# Recognition of the hydroperoxy fatty acid reductase Gpx2 by a minibinder

A tryptophan in a surface loop is the landmark of this site on the hydroperoxy fatty acid reductase Gpx2. Around it lie further loops and a short stretch of helix, faced by a helical minibinder of 63 residues. Every structure and every effect on binding described here comes from computation, not experiment.

Target sequence: MPLPTSLTTLDGTPLAPEVIADKVVLFVNVASKCGLTPQYSGLVALDKAYGEKGLVIIGVPCNQFGAQEPGSPEEIKDFTKTKYDVDFTLLEKQDVNGPNRSPLYQFLVGDGEDISWNFGKFLIGRDGQVVARFDPQTKPDDTNLKAAIEKALG

Starting binder: QSEERYRRAYRRFLRAARSGEMDDFMNYYFSEDPEYTEENEFLMFFVLRLYQAYRRLMRRLAQ

Each mutant carries edits to the binder and is compared with the baseline, the best design so far.

## 1. p.Glu32Gly

Glu32, in the binder loop between helices 2 and 3, rests against target Lys33. The edit leaves the predicted hold on the target looser, and the baseline stays. Glycine only grazes Lys33, and binder Met44 loses target Leu36. In this setting, removing the side chain may unsettle nearby packing.

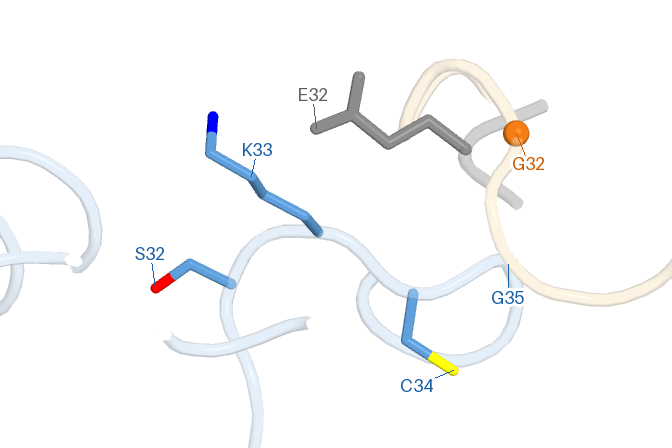
p.Glu32Gly beside target Lys33, Cys34 and Gly35, with the old side chain gray, the new one orange and target residues blue. These views use one predicted model apiece and draw its polar contacts as dashes; the text counts only contacts that most of the models share.

## 2. p.Phe30Leu, p.Leu48Met and p.Arg56Gly

Phe30 in helix 2 lies against target Leu36 and Trp117. In helix 3, Leu48 meets target Trp117, Pro136 and Gln137, and Arg56 forms a salt bridge with target Glu113. As long as these edits are included, the binder is expected to fall far below the baseline.

Leu30 keeps the old contacts, but Met48 loses Gln137 and Gly56 loses Glu113. Binder Gln52 and Arg55 also release target Ser116 and Asp114. Weakened anchoring of helix 3 is a plausible cause.

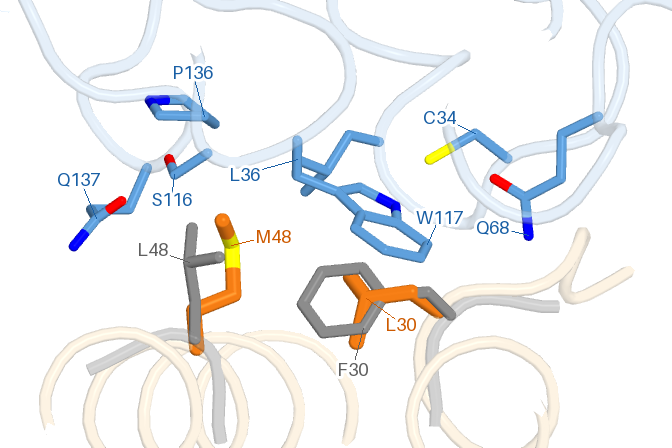
p.Phe30Leu and p.Leu48Met near target Leu36, Trp117, Pro136 and Gln137.

## 3. p.Asp23Glu

Asp23 in helix 2 has no lasting target contact. The predicted consequence of the edit is preserved binding, so the baseline stands. The longer acid just reaches target Gly66, probably too lightly to matter.

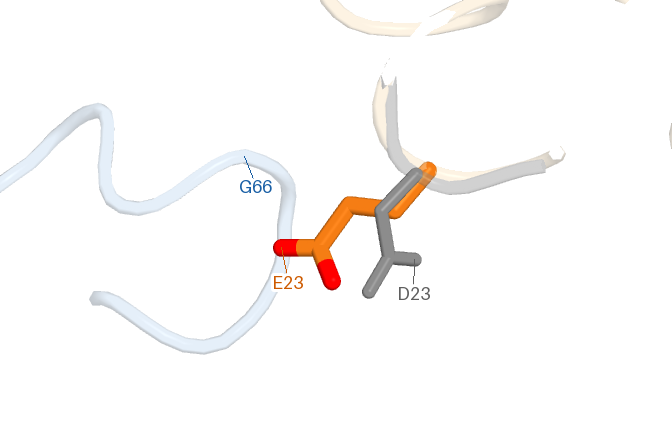
p.Asp23Glu near target Gly66.

## 4. p.Glu32Gln, p.Leu48Tyr and p.Arg55Met

Glu32 meets target Lys33, and Leu48 sits against target Trp117, Pro136 and Gln137. Arg55 in helix 3 pairs with target Asp114 and hydrogen-bonds to the target backbone at Ile115. These edits leave the modelled hold far looser and are dropped. No reliable placement of the binder emerges, so crowding by the larger tyrosine is only a guess.

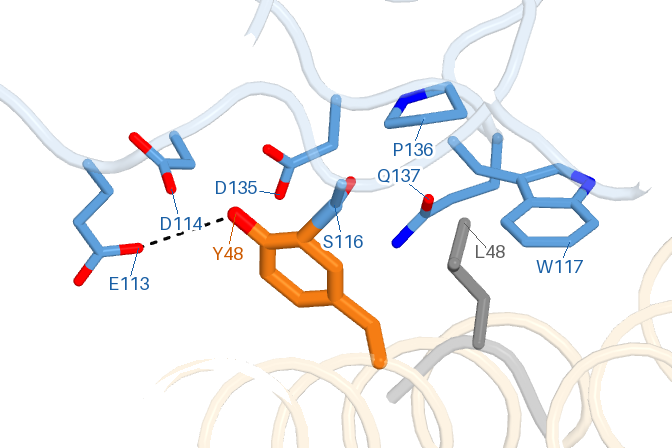
p.Leu48Tyr with target Ser116, Trp117, Pro136 and Gln137.

## 5. p.Met44Ile

Met44 in helix 3 lies across target Gly35 and Leu36. With this edit included, the binder is predicted to underperform the baseline by a wide margin.

Ile44 makes no lasting contact. Binder Pro34 and Thr37 gain contacts, but the backbone hydrogen bond from binder Phe30 to target Gly35 goes, as does the packing of binder Tyr36 and Glu41 against target Pro38 and Lys139. A shorter, β-branched side chain probably cannot reach where methionine does.

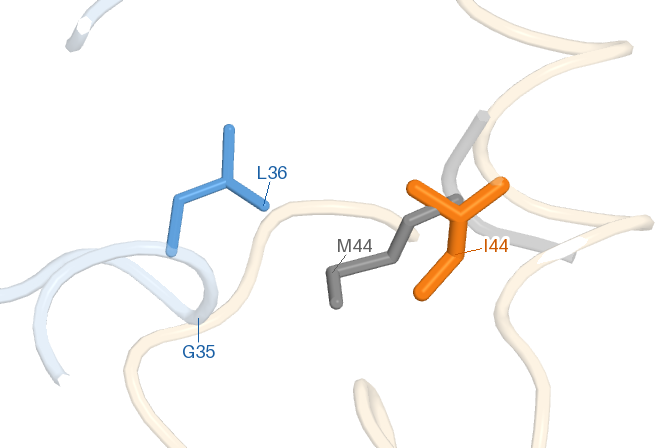
p.Met44Ile beside target Gly35 and Leu36.

## 6. p.Asn27Ile, p.Glu32Asp and p.Phe45Met

Asn27 in helix 2 brushes target Gly66 and Trp117, Glu32 meets target Lys33, and Phe45 in helix 3 leans on target Gln137. The computed consequence is greatly weakened binding, and the baseline stays.

Ile27 settles against Gly66, Asp32 adds target Cys34, and Met45 keeps Gln137. Yet binder Tyr36 and Glu41 lose their packing with target Pro38 and Lys139, so the local gains may come at the expense of overall fit.

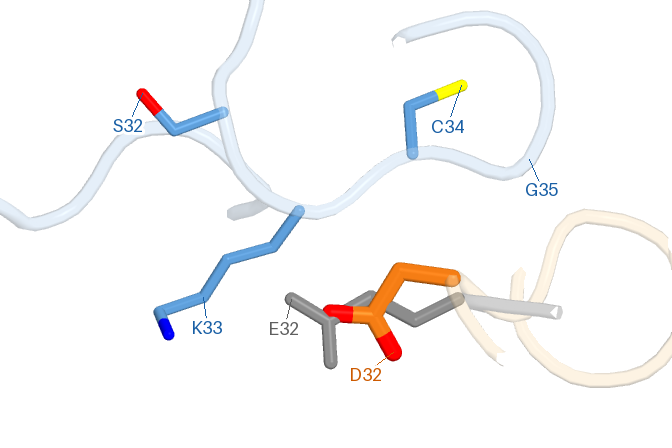
p.Glu32Asp beside target Lys33, Cys34 and Gly35.

## 7. p.Glu32Ile, p.Met44His and p.Arg59Lys

Glu32 touches target Lys33, Met44 covers target Gly35 and Leu36, and Arg59, late in helix 3, skims target Glu113 and Asp114. The edits leave the predicted hold much looser and are discarded. The binder has no dependable modelled position. A polar ring in place of Met44 is a reasonable suspect, but it is not tested alone.

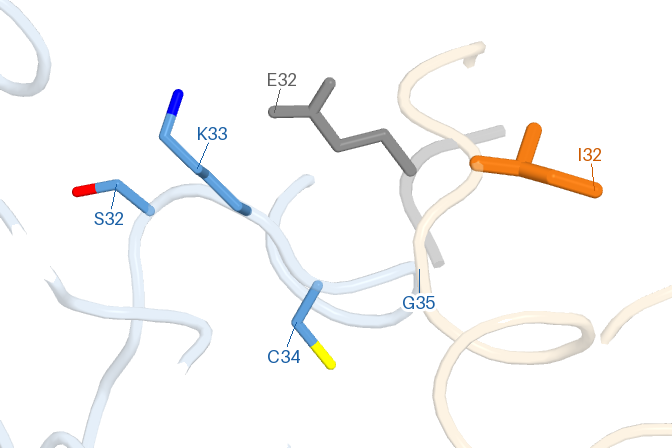
p.Glu32Ile with target Lys33, Cys34 and Gly35.

## 8. p.Phe30Met, p.Glu32Gly and p.Arg55Met

Phe30 contacts target Leu36 and Trp117 while its backbone hydrogen-bonds to target Gly35 and Gln68. Glu32 meets target Lys33, and Arg55 binds target Asp114 and Ile115. As long as these edits are included, the binder is expected to outbind the baseline, and this mutant becomes the new one.

Met30 preserves the phenylalanine's contacts, and Gly32 grazes target Lys33, Cys34 and Gly35. Met55 trades the polar bonds for packing against target Asp114 and Ser116, while binder Leu48 loses target Pro136. Flexible methionines may adapt better to this surface. Since p.Glu32Gly alone fares worse, the gain appears to need one or both of them.

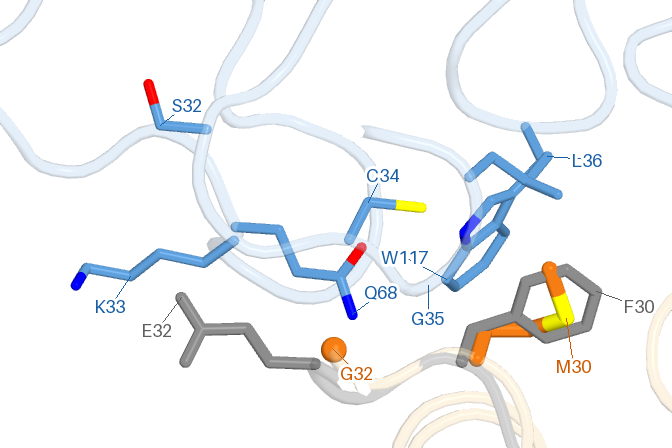
p.Phe30Met and p.Glu32Gly near target Lys33, Gly35, Leu36, Gln68 and Trp117.

## 9. p.Ser31Pro

Ser31, in the binder loop, lightly touches target Lys33, Cys34, Gly35 and Gln68. The predicted consequence is severely weakened binding, and the edit is dropped.

Pro31 still grazes Gly35 and Gln68, but binder Met30 loses its backbone bond to Gly35 and its contact with target Leu36. Binder Tyr36 also leaves target Pro38. Proline restricts the backbone and lacks an amide hydrogen, which probably spoils the close fit of this loop.

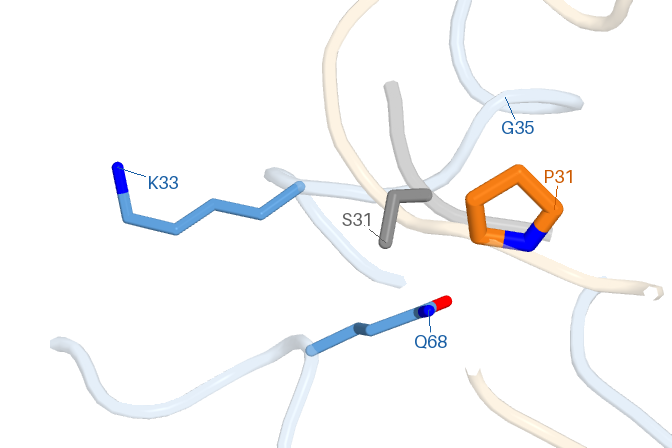
p.Ser31Pro beside target Lys33, Gly35 and Gln68.

## 10. p.Pro34Ile

Pro34 lies further along the binder loop, with no lasting target contact. The edit leaves the modelled hold tighter and joins the baseline. Ile34 makes no lasting contact either, so direct interactions do not explain the gain. Removing proline's constraint may let the loop settle more favorably.

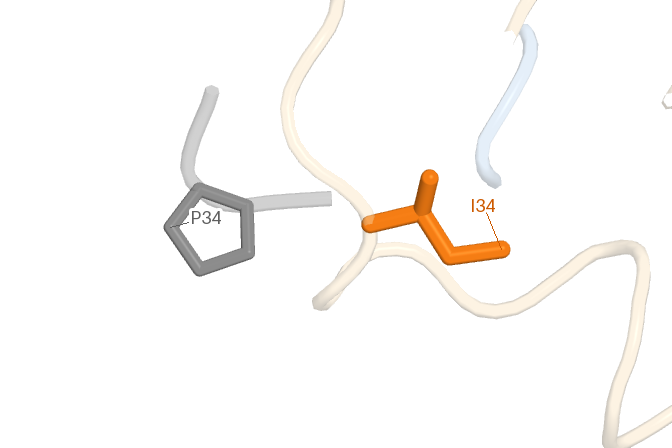
p.Pro34Ile, with the old binder laid onto the new pose and no target residue close enough to draw.

## 11. p.Phe45Lys, p.Met55Phe and p.Arg59Tyr

Phe45 now rests against target Gln137 and Lys139, Met55 meets target Asp114 and Ser116, and Arg59 skims target Asp111 to Glu113. With these edits, the binder is predicted to trail far behind the baseline, which stays.

Lys45 loses both partners, Phe55 keeps those of methionine, and Tyr59 remains peripheral. Binder Asn27 gains hydrogen bonds to target Gly66 and Gln68, but binder Glu41 and Gln52 lose packing with Lys139 and Ser116. Replacing an aromatic ring with a positive charge near Lys139 may contribute.

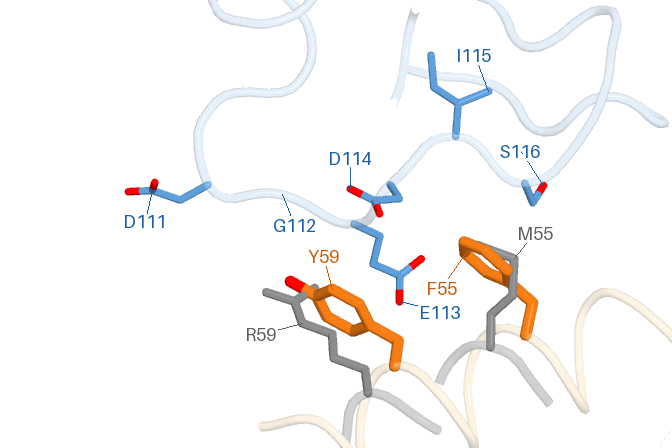
p.Met55Phe and p.Arg59Tyr along the target loop from Asp111 to Ser116.

## 12. p.Tyr36Phe, p.Phe45Met and p.Arg56Ala

Tyr36 in the binder loop lies against target Pro38, Phe45 meets target Gln137 and Lys139, and Arg56 pairs with target Glu113. The computed consequence is much weaker binding, and the edits are set aside.

Phe36 retains Pro38, but Met45 loses Lys139, Ala56 loses Glu113, and binder Met44 slips off target Leu36. These losses along helix 3 may add up.

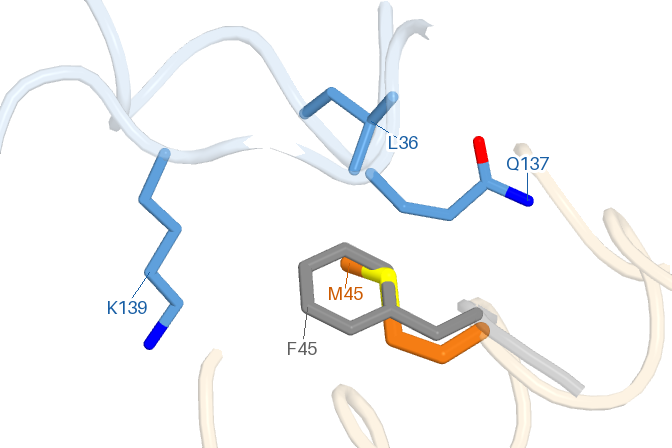
p.Phe45Met near target Leu36, Gln137 and Lys139.

## 13. p.Gly32Ala, p.Glu35Pro and p.Arg59Lys

Gly32 now shares a backbone hydrogen bond with target Lys33. Its loop neighbor Glu35 has no lasting contact, and Arg59 skims target Asp111 to Glu113. The edits leave the predicted hold about as it was and are not adopted.

Ala32 rests against target Lys33 and Cys34 instead, and binder Ser31 loses a backbone bond to target Gly35. Pro35 and Lys59 contribute little contact. New packing may offset the lost hydrogen bonding.

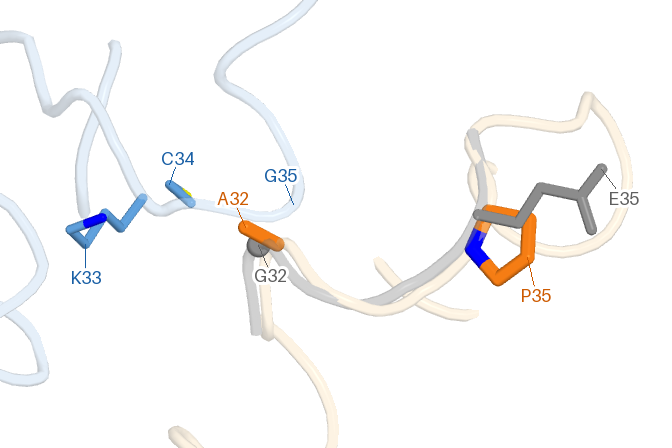
p.Gly32Ala and p.Glu35Pro near target Lys33, Cys34 and Gly35.

## 14. p.Arg59Asn

Arg59 makes only glancing contact with target Asp111, Gly112 and Glu113. With this edit, the binder is expected to track the baseline closely, and the baseline is kept. Asn59 has no lasting contact, suggesting that a positive charge earns little merely by being near these acids.

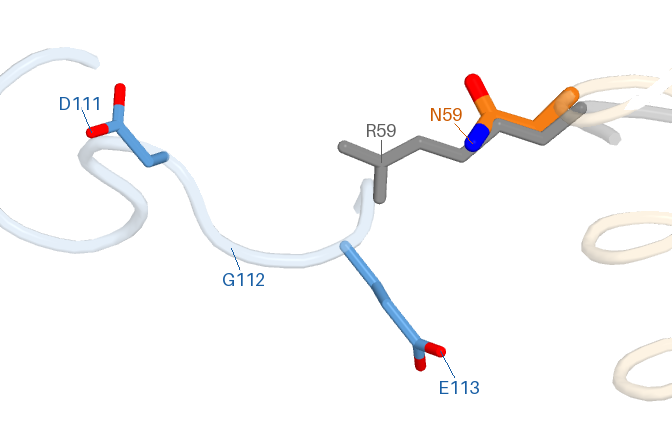
p.Arg59Asn near target Asp111, Gly112 and Glu113.

## 15. p.Tyr36Trp, p.Gln52Ser and p.Arg56Gln

Tyr36 meets target Pro38, Gln52 in helix 3 hydrogen-bonds to target Ser116 and Gln137, and Arg56 pairs with target Glu113. The predicted consequence is sharply weakened binding, so the baseline stands.

Trp36 keeps Pro38, but Ser52 and Gln56 merely brush Ser116 and Glu113, and binder Met55 loses target Asp114. Serine is probably too short to span the gap, and neutral glutamine cannot form the salt bridge.

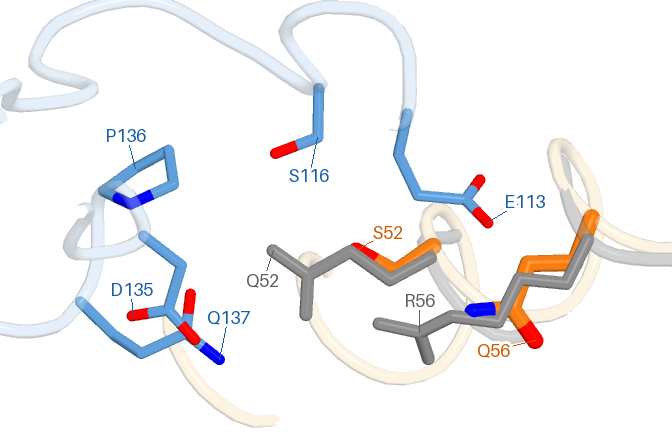
p.Gln52Ser and p.Arg56Gln near target Glu113, Ser116 and Gln137.

## 16. p.Arg59Val

Arg59 again starts at the fringe of target Asp111 to Glu113. The edit leaves the modelled hold essentially unchanged and is not kept. Valine, like asparagine, makes no lasting contact, so this position seems largely indifferent to side-chain chemistry.

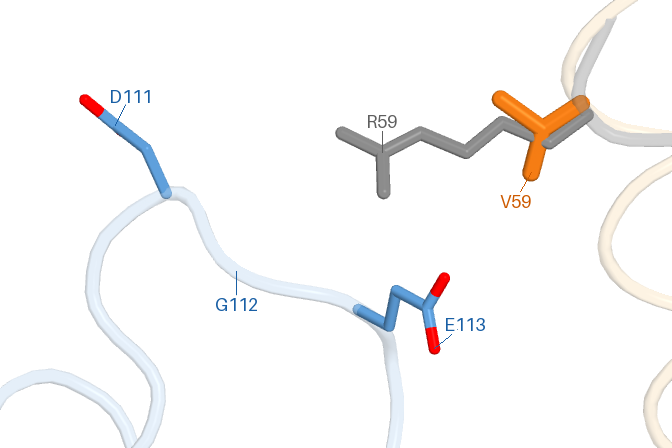
p.Arg59Val near target Asp111, Gly112 and Glu113.

## 17. p.Met30Phe, p.Gly32Glu and p.Met55Arg

These edits restore the starting residues while retaining Ile34. Met30 contacts target Leu36 and Trp117, Gly32 bonds to the backbone of target Lys33, and Met55 meets target Asp114 and Ser116. As long as the reversions are included, the binder is predicted to underperform the baseline, which stays.

Phe30 adds target Cys34 and Arg55 regains its salt bridge, while binder Asn27 and Leu48 pick up target Gly66 and Pro136. However, Glu32 exchanges the backbone bond for packing, and Arg55 misses Ser116. Those losses may outweigh the gains, in keeping with mutant 8.

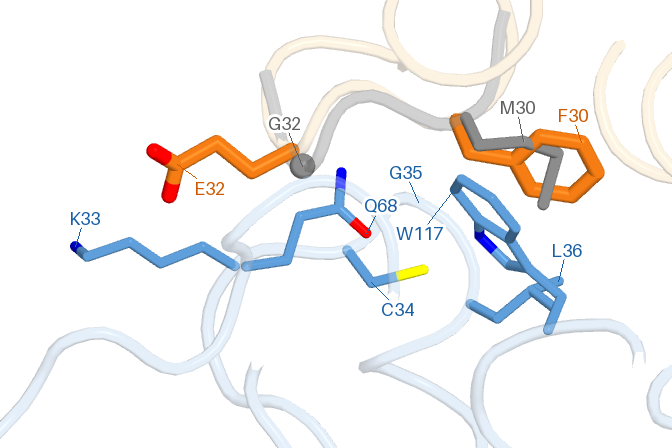
p.Met30Phe and p.Gly32Glu near target Lys33, Cys34, Leu36 and Trp117.

## 18. p.Met44Trp

Met44 spans target Gly35 and Leu36. The computed consequence of the edit is greatly weakened binding, and it is dropped.

Trp44 keeps only Gly35. Binder Asn27 and Tyr51 gain contacts elsewhere, but binder Ser31 loses its backbone bond to Gly35 and binder Tyr36 leaves target Pro38. The bulky ring probably displaces the binder. Together with isoleucine and histidine, it suggests that this spot suits a slender, flexible, nonpolar chain.

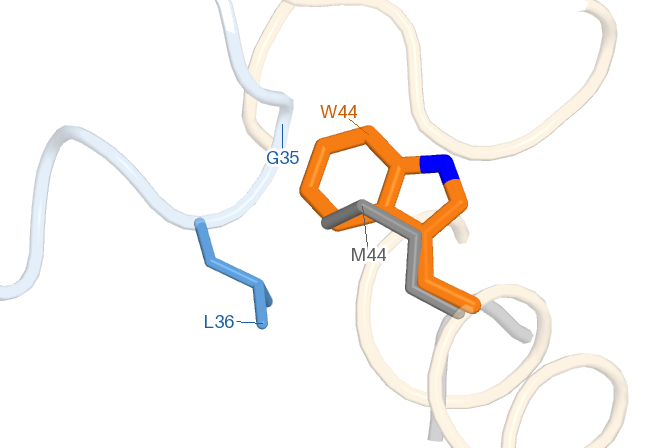
p.Met44Trp beside target Gly35 and Leu36.

## What Gpx2 wants from a binder

The best design is mutant 10, carrying p.Phe30Met, p.Glu32Gly, p.Pro34Ile and p.Arg55Met. Its interface is modelled with confidence, and it is predicted to bind far better than the starting design.

Final binder: QSEERYRRAYRRFLRAARSGEMDDFMNYYMSGDIEYTEENEFLMFFVLRLYQAYMRLMRRLAQ

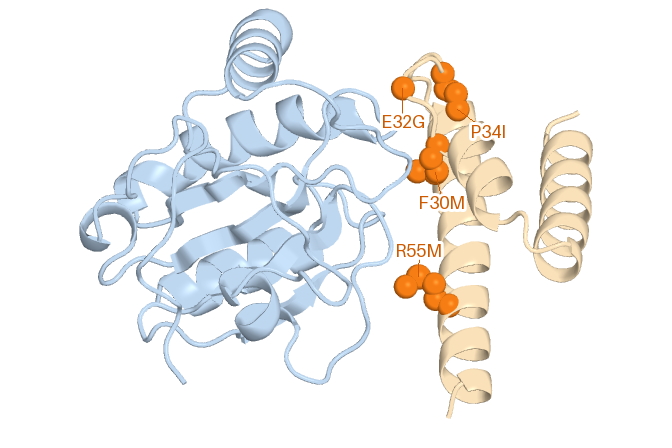
The final complex, with the target pale blue, the binder pale orange and side chains that differ from the start as orange spheres.

The predictions favor a largely hydrophobic cover for target Trp117, supplied by binder Met26, Met30, Leu48 and Tyr51. They also favor close backbone pairing of binder residues 30 to 32 with target Lys33 and Gly35. Methionine at 30 and 55 and glycine at 32 are favored as a set, and isoleucine is preferred to proline at 34.

The clearest side-chain preference is for binder Met44 against target Gly35 and Leu36. Nearby, binder Tyr36 covers target Pro38 and binder Glu41 pairs with target Lys139. Evidence from combined edits also favors keeping the binder's aromatic Phe45 against target Gln137 and Lys139, its long polar Gln52 between target Ser116 and Gln137, and its positive Arg56 opposite target Glu113.

Binder position 59 tolerates varied side chains, and position 23 accepts either acid. The predictions argue against proline at 31, branched or bulky residues at 44, and edits that gain scattered contacts while pulling the binder loop away from target Gly35 and Pro38.